Shaping a nanobody interface with SUMO1

The starting design was a nanobody that sat against a strand and the neighbouring helix of its target, small ubiquitin-related modifier 1 (SUMO1), mainly through its CDR2 region. Every structure and binding outcome described here was computed, not measured.

Target sequence: MSDQEAKPSTEDLGDKKEGEYIKLKVIGQDSSEIHFKVKMTTHLKKLKESYCQRQGVPMNSLRFLFEGQRIADNHTPKELGMEEEDVIEVYQEQTGGHSTV

Starting nanobody: QLQLQESGPGLVKPSETLSLTCTVSGGSISGGLYSWGWIRQPPGKGLEWIGDILDWEIIFYNPSLENRVTISVDTSKNQFSLKLSSVTAADTAVYYCARLRGLSPGRFEIDVRGQGTLVTVSS

Residues are numbered sequentially along each chain, not by an antibody scheme. The binder's Ile59 made a backbone-to-backbone hydrogen bond with target Lys37. On either side of it, Ile58 lay against target Phe36, Lys46 and Leu47, and Phe60 against target Ile34, Phe36, Ser50 and Arg54. Salt bridges joined binder Asp52 to target Arg54 and binder Glu57 to target Lys46. The binder's Trp49, Leu54, Tyr61 and Pro105 completed the interface.

The first design carried I58G, which was predicted to destabilize the complex. Ile58 had reached between the target's strand and helix to meet Phe36, Lys46 and Leu47, whereas the glycine variant could not be placed reliably on the target. Glycine has no side chain, so the likely cause was a hydrophobic patch left unfilled. The starting design remained the best so far.

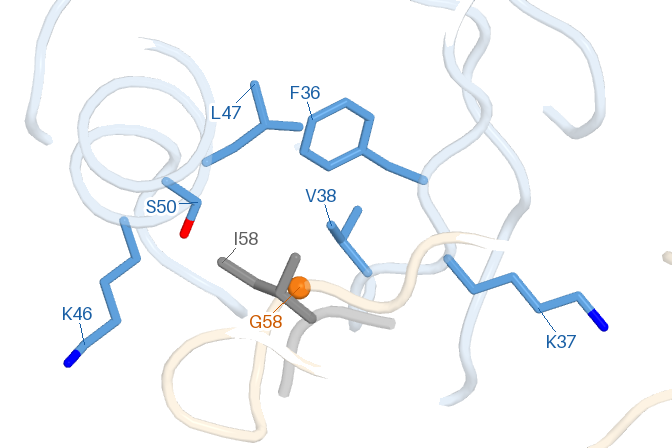
The I58G change, with the old side chain in gray, the new residue in orange and target residues including Phe36, Lys46 and Leu47 in blue. These views use one predicted model apiece and draw its polar contacts as dashes; only those that persist from model to model count as bonds in the text.

For L54N+Y61T, predicted binding was about unchanged relative to the best design so far. Leu54 had rested against target Ser50, and Asn54 hydrogen-bonded to it instead. Tyr61 had lain against target His35 and Lys37, while Thr61 paired its backbone with that of His35. The new hydrogen bonds may have offset the lost packing, although the two changes were not tested separately. Neither was kept.

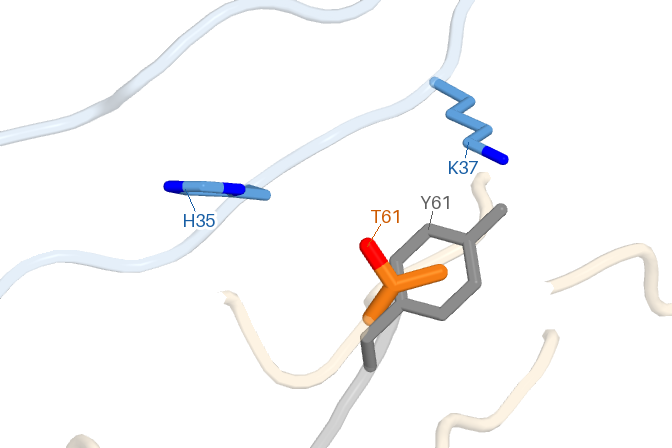
The Y61T change beside target His35 and Lys37.

Predicted binding strength for the I58D variant seemed lower than for the best design so far. The isoleucine's contacts with target Phe36, Lys46 and Leu47 gave way to a complex with no dependable arrangement. Aspartate might look like a partner for Lys46, but burying a charge beside phenylalanine and leucine is costly, and it probably could not replace the nonpolar fit. Ile58 stayed.

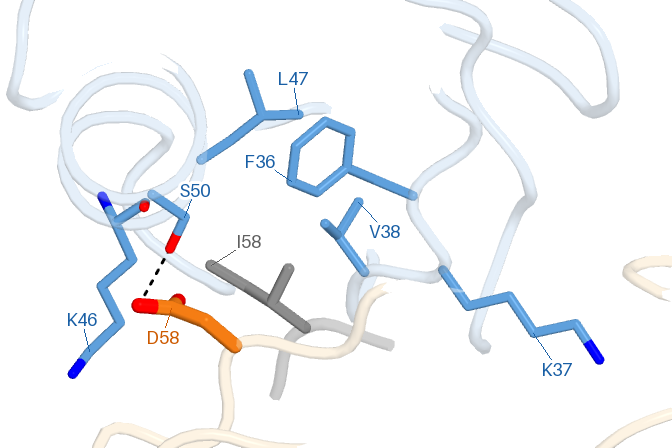
The I58D change among target Phe36, Val38, Lys46 and Leu47.

The change S104G was predicted to stabilize the complex. Ser104, in CDR3, had only grazed target Arg54, and Gly104 grazed both Arg54 and Gln55. Elsewhere, the backbone of binder Leu33 gained a hydrogen bond to target Gln53. With so little direct contact at position 104, the benefit may have been indirect, a small, flexible residue letting the loops settle against the end of the helix in this design. S104G was carried forward.

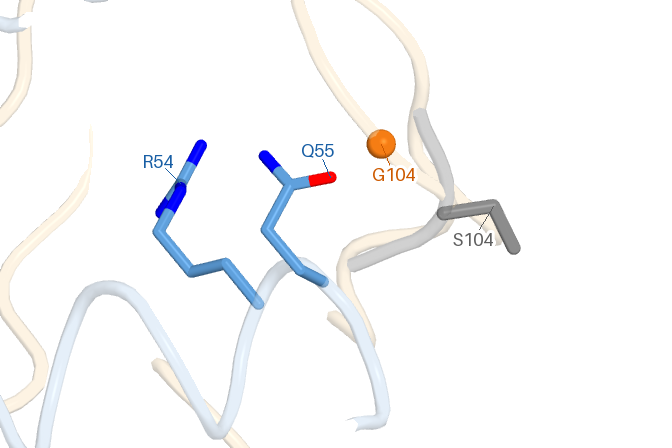
The S104G change near target Arg54 and Gln55, with the old binder laid onto the new pose.

With I58L+P105L, computed binding weakened relative to the best design so far. Leu58 kept the contact with target Lys46 and reached Val38, but gave up Phe36 and Leu47. In CDR3, Pro105 had only brushed target Gln55, and Leu105 did little more at Gln55 and Gly56. A backbone hydrogen bond from binder Val69 to target Lys37 also disappeared. Poorer hydrophobic packing was a plausible cause, though this pair alone could not show which change mattered. Both were dropped.

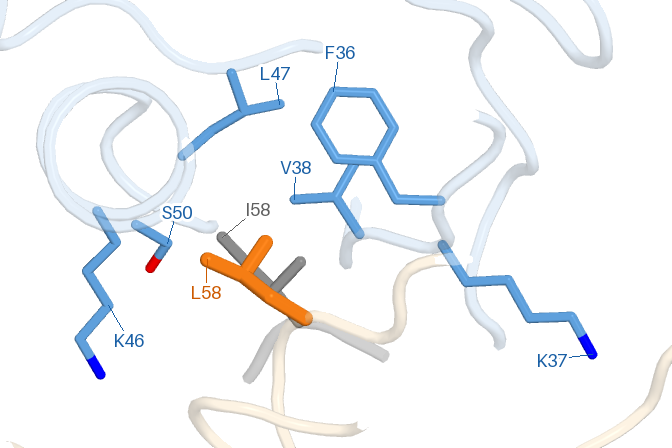
The I58L change of the I58L+P105L design, with target Phe36, Val38, Lys46 and Leu47.

Modelled binding for I58L alone appeared weaker than for the best design so far. Leu58 retained target Phe36, Lys46 and Leu47 and added Val38, so the local picture looked sound. The losses lay farther away: binder Pro63 left target His35, binder Asn67 left target Lys23, and binder Val69 lost its backbone hydrogen bond to target Lys37. Leucine matches isoleucine in size but branches one carbon farther from the backbone, and accommodating that shape may have loosened the neighbouring interface. Ile58 was retained.

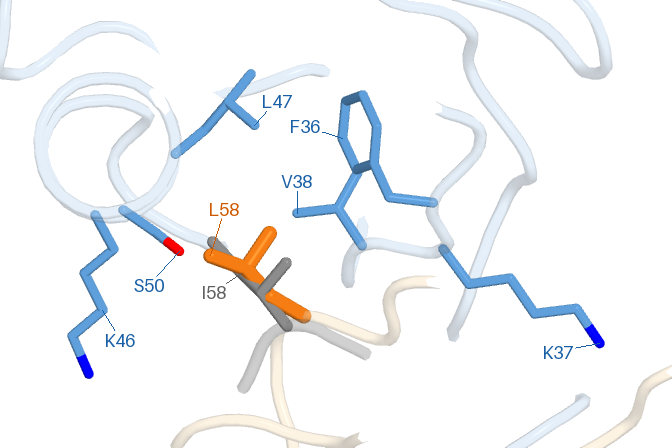
The single I58L change, with target Phe36, Lys37, Val38, Lys46 and Leu47.

The pair F60V+G102W was predicted to stabilize the complex by a large margin. The smaller Val60 kept the phenylalanine's contacts with target Ile34, Phe36 and Arg54 but no longer reached Ser50. In CDR3, where Gly102 had scarcely met target Arg54, Trp102 lay against both Gln53 and Arg54. A broad indole ring is well suited to covering the flat ends of such side chains.

The binder also shifted on the target. Its framework residue Glu66 gained a salt bridge with target Lys23 and a hydrogen bond to target His35, while binder Tyr61 drew away from His35 and Phe36, and binder Pro63 from His35. Less bulk at one position and more at the other may have allowed a better seating, but neither change could be credited alone. Both joined S104G in the best design so far.

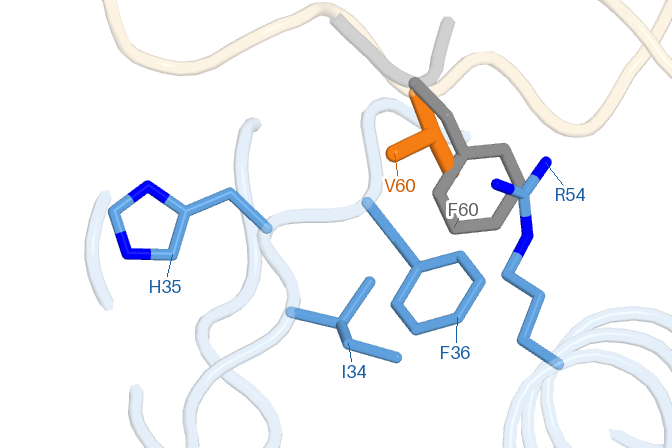
The F60V change with target Ile34, His35, Phe36 and Arg54, the old binder laid onto the new pose.

For Y61F, the prediction was weakened binding relative to the best design so far. Tyrosine and phenylalanine both rested against Lys37 on the target's strand, and they differ only by a hydroxyl group. The contacts did not explain the loss, and Tyr61 was kept.

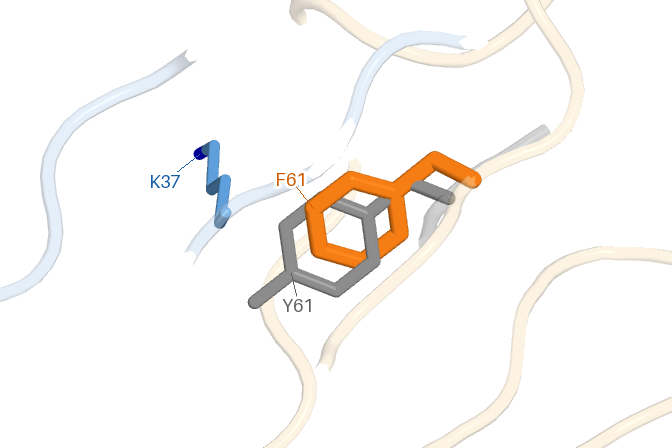
The Y61F change beside target Lys37.

Expected binding strength for the G104Y variant was lower than for the best design so far. Gly104 had lightly touched the target from Gln53 to Gly56. Tyr104 lost the touch on Gln53 and made no firm contact with the rest. The ring apparently found nothing useful to cover, and its bulk may have hindered the loop. The change was discarded.

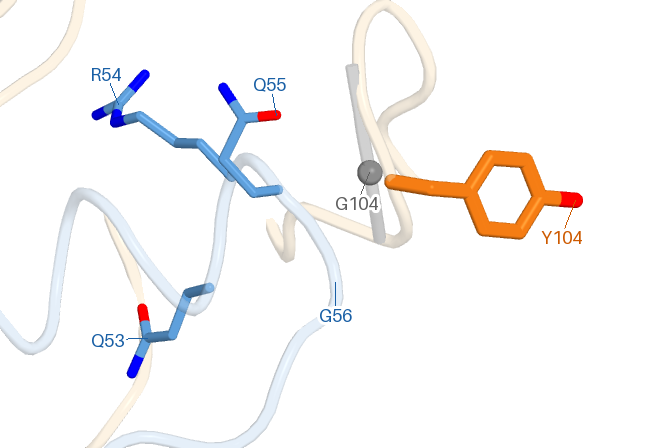
The G104Y change near target Gln53, Arg54, Gln55 and Gly56.

The reversion G104S was predicted to leave the complex essentially unchanged. Serine skimmed the same target residues as glycine, Gln53 to Gly56. The earlier advantage of glycine thus seemed to depend on context: with Val60 and Trp102 present and the binder reseated, either small residue served. Gly104 remained in place.

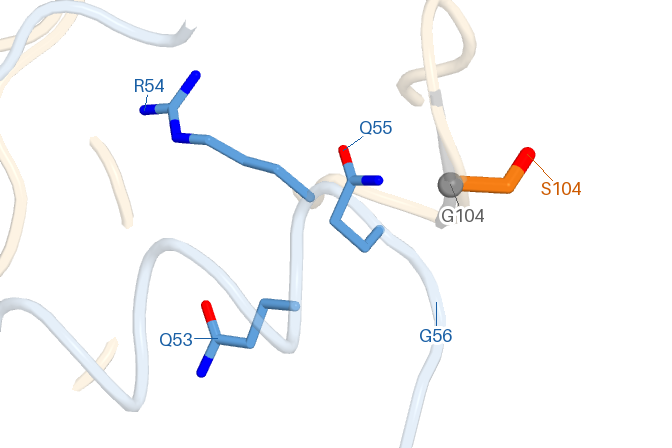
The G104S change near target Gln53, Arg54, Gln55 and Gly56.

With L33S, computed binding stayed about the same as for the best design so far. Neither leucine nor serine at this CDR1 position held a persistent contact with the target. The hydrogen bond seen there earlier had come from the backbone, which also suggested that the side chain mattered little. Leu33 was kept.

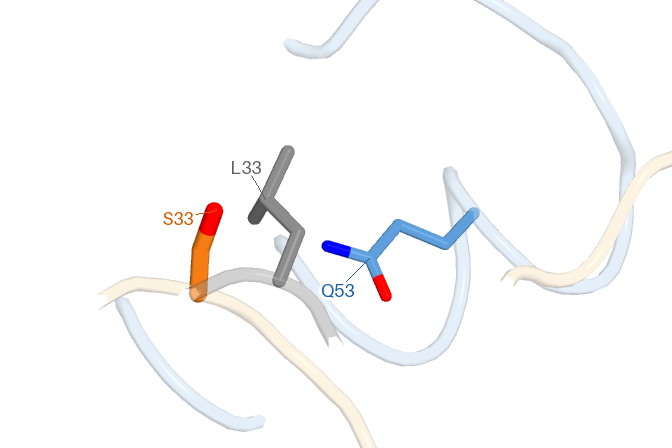
The L33S change, shown with target Gln53.

Predicted binding strength for the L103M variant seemed level with the best design so far. Both residues made only glancing contact from CDR3 with target Gln53 and Gly56. Exchanging one nonpolar side chain for another at the rim probably altered little of the buried surface, and the change was not adopted.

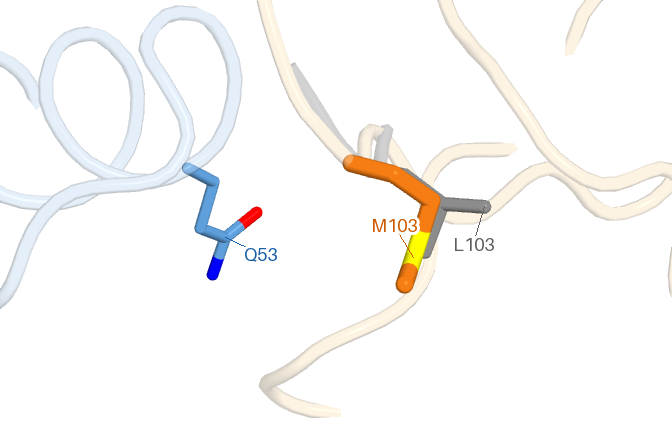
The L103M change, shown with target Gln53.

The change E57L was predicted to destabilize the complex. Glu57 in CDR2 had hydrogen-bonded to target Thr42 and had lain along target Lys46, forming a salt bridge with it. Leu57 merely rested against Thr42. A hydrocarbon side chain can neither accept a hydrogen bond nor balance the lysine's charge, which probably accounted for the loss. Glu57 stayed.

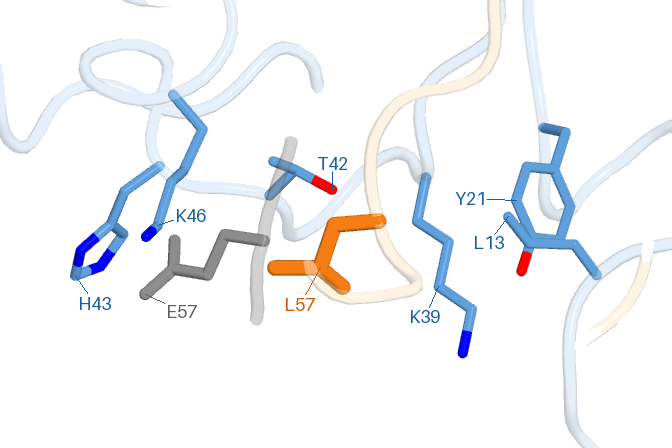
The E57L change among target residues including Lys39, Thr42, His43 and Lys46.

For D55Q+G104L, modelled binding weakened relative to the best design so far. Asp55 in CDR2 had formed another salt bridge with target Lys46. Neutral Gln55 still lay against that lysine and hydrogen-bonded to target Glu49, but the charge pairing was gone. Leu104 brushed only target Arg54 and Gln55, where glycine had also reached Gln53 and Gly56, and binder Ile58 lost contact with target Leu47. The missing charge, the added bulk in CDR3 or both could have been responsible. Neither change was kept.

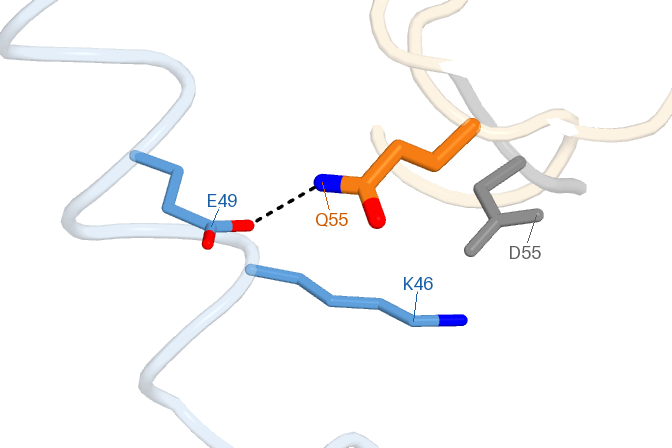
The D55Q change beside target Lys46 and Glu49.

Computed binding strength for the L103Q variant appeared level with the best design so far. Glutamine, like leucine, only skirted target Gln53 and Gly56. Since a polar side chain did about as well as the nonpolar ones, this position probably faced mostly into solvent. Leu103 was retained.

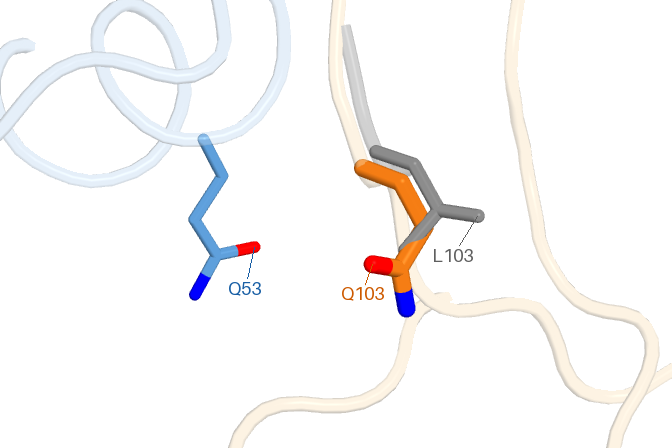
The L103Q change, shown with target Gln53.

The change S35Y was predicted to stabilize the complex. Ser35 in the binder's CDR1 had hardly reached target Arg54. Tyr35 lay across Ser50, Gln53 and Arg54 on the target's helix and hydrogen-bonded to Ser50 and Gln53. In CDR2, Trp56 also gained contact with target Lys39, and Ile58 with target Thr42. Tyrosine probably suited this polar helix face because its ring spanned the gap while its hydroxyl offered hydrogen bonds. S35Y was carried forward.

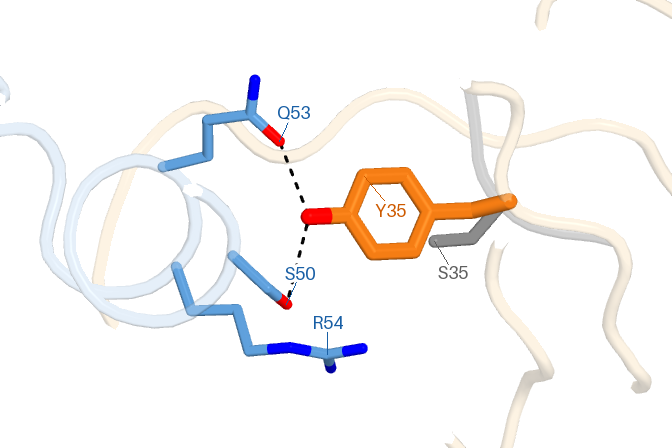
The S35Y change with target Ser50, Gln53 and Arg54.

The best design overall therefore carried S35Y+F60V+G102W+S104G. It was predicted to bind far better than the starting nanobody, and its interface was modelled with confidence.

Final nanobody: QLQLQESGPGLVKPSETLSLTCTVSGGSISGGLYYWGWIRQPPGKGLEWIGDILDWEIIVYNPSLENRVTISVDTSKNQFSLKLSSVTAADTAVYYCARLRWLGPGRFEIDVRGQGTLVTVSS

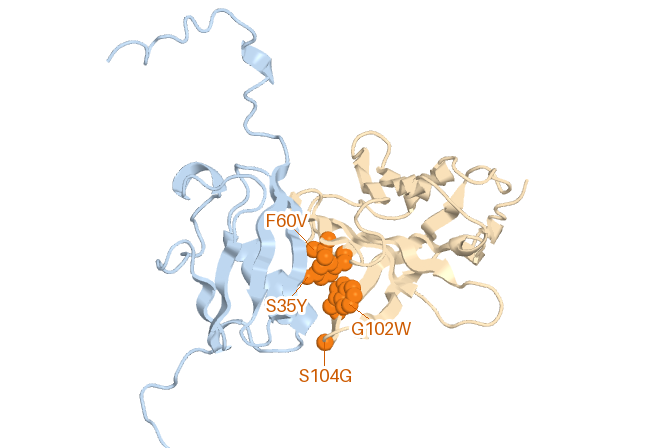
The whole final complex, with the target in pale blue, the binder in pale orange and the side chains that differ from the start as orange spheres.

Taken together, the predictions favored a binder anchored by CDR2, with the backbone of Ile59 paired to target Lys37 and hydrophobic side chains on either side. Position 58 called for isoleucine against target Phe36 and Leu47, since glycine, aspartate and even leucine fared worse, while a compact valine served at position 60 alongside Trp102. Around that core, the favored design met the target's positive charges with acidic residues: binder Asp52 faced Arg54, Asp55 and Glu57 faced Lys46, and Glu66 faced Lys23. It also covered the target's helix near Gln53 and Arg54 with large aromatic side chains, Tyr35 and Trp102, the latter tested only together with Val60.

The predictions argued against reshaping position 58, removing negative charge near target Lys46, replacing Tyr61 with phenylalanine or putting a bulky residue at position 104. Binder positions 33 and 103 tolerated the changes tried but offered no predicted gain.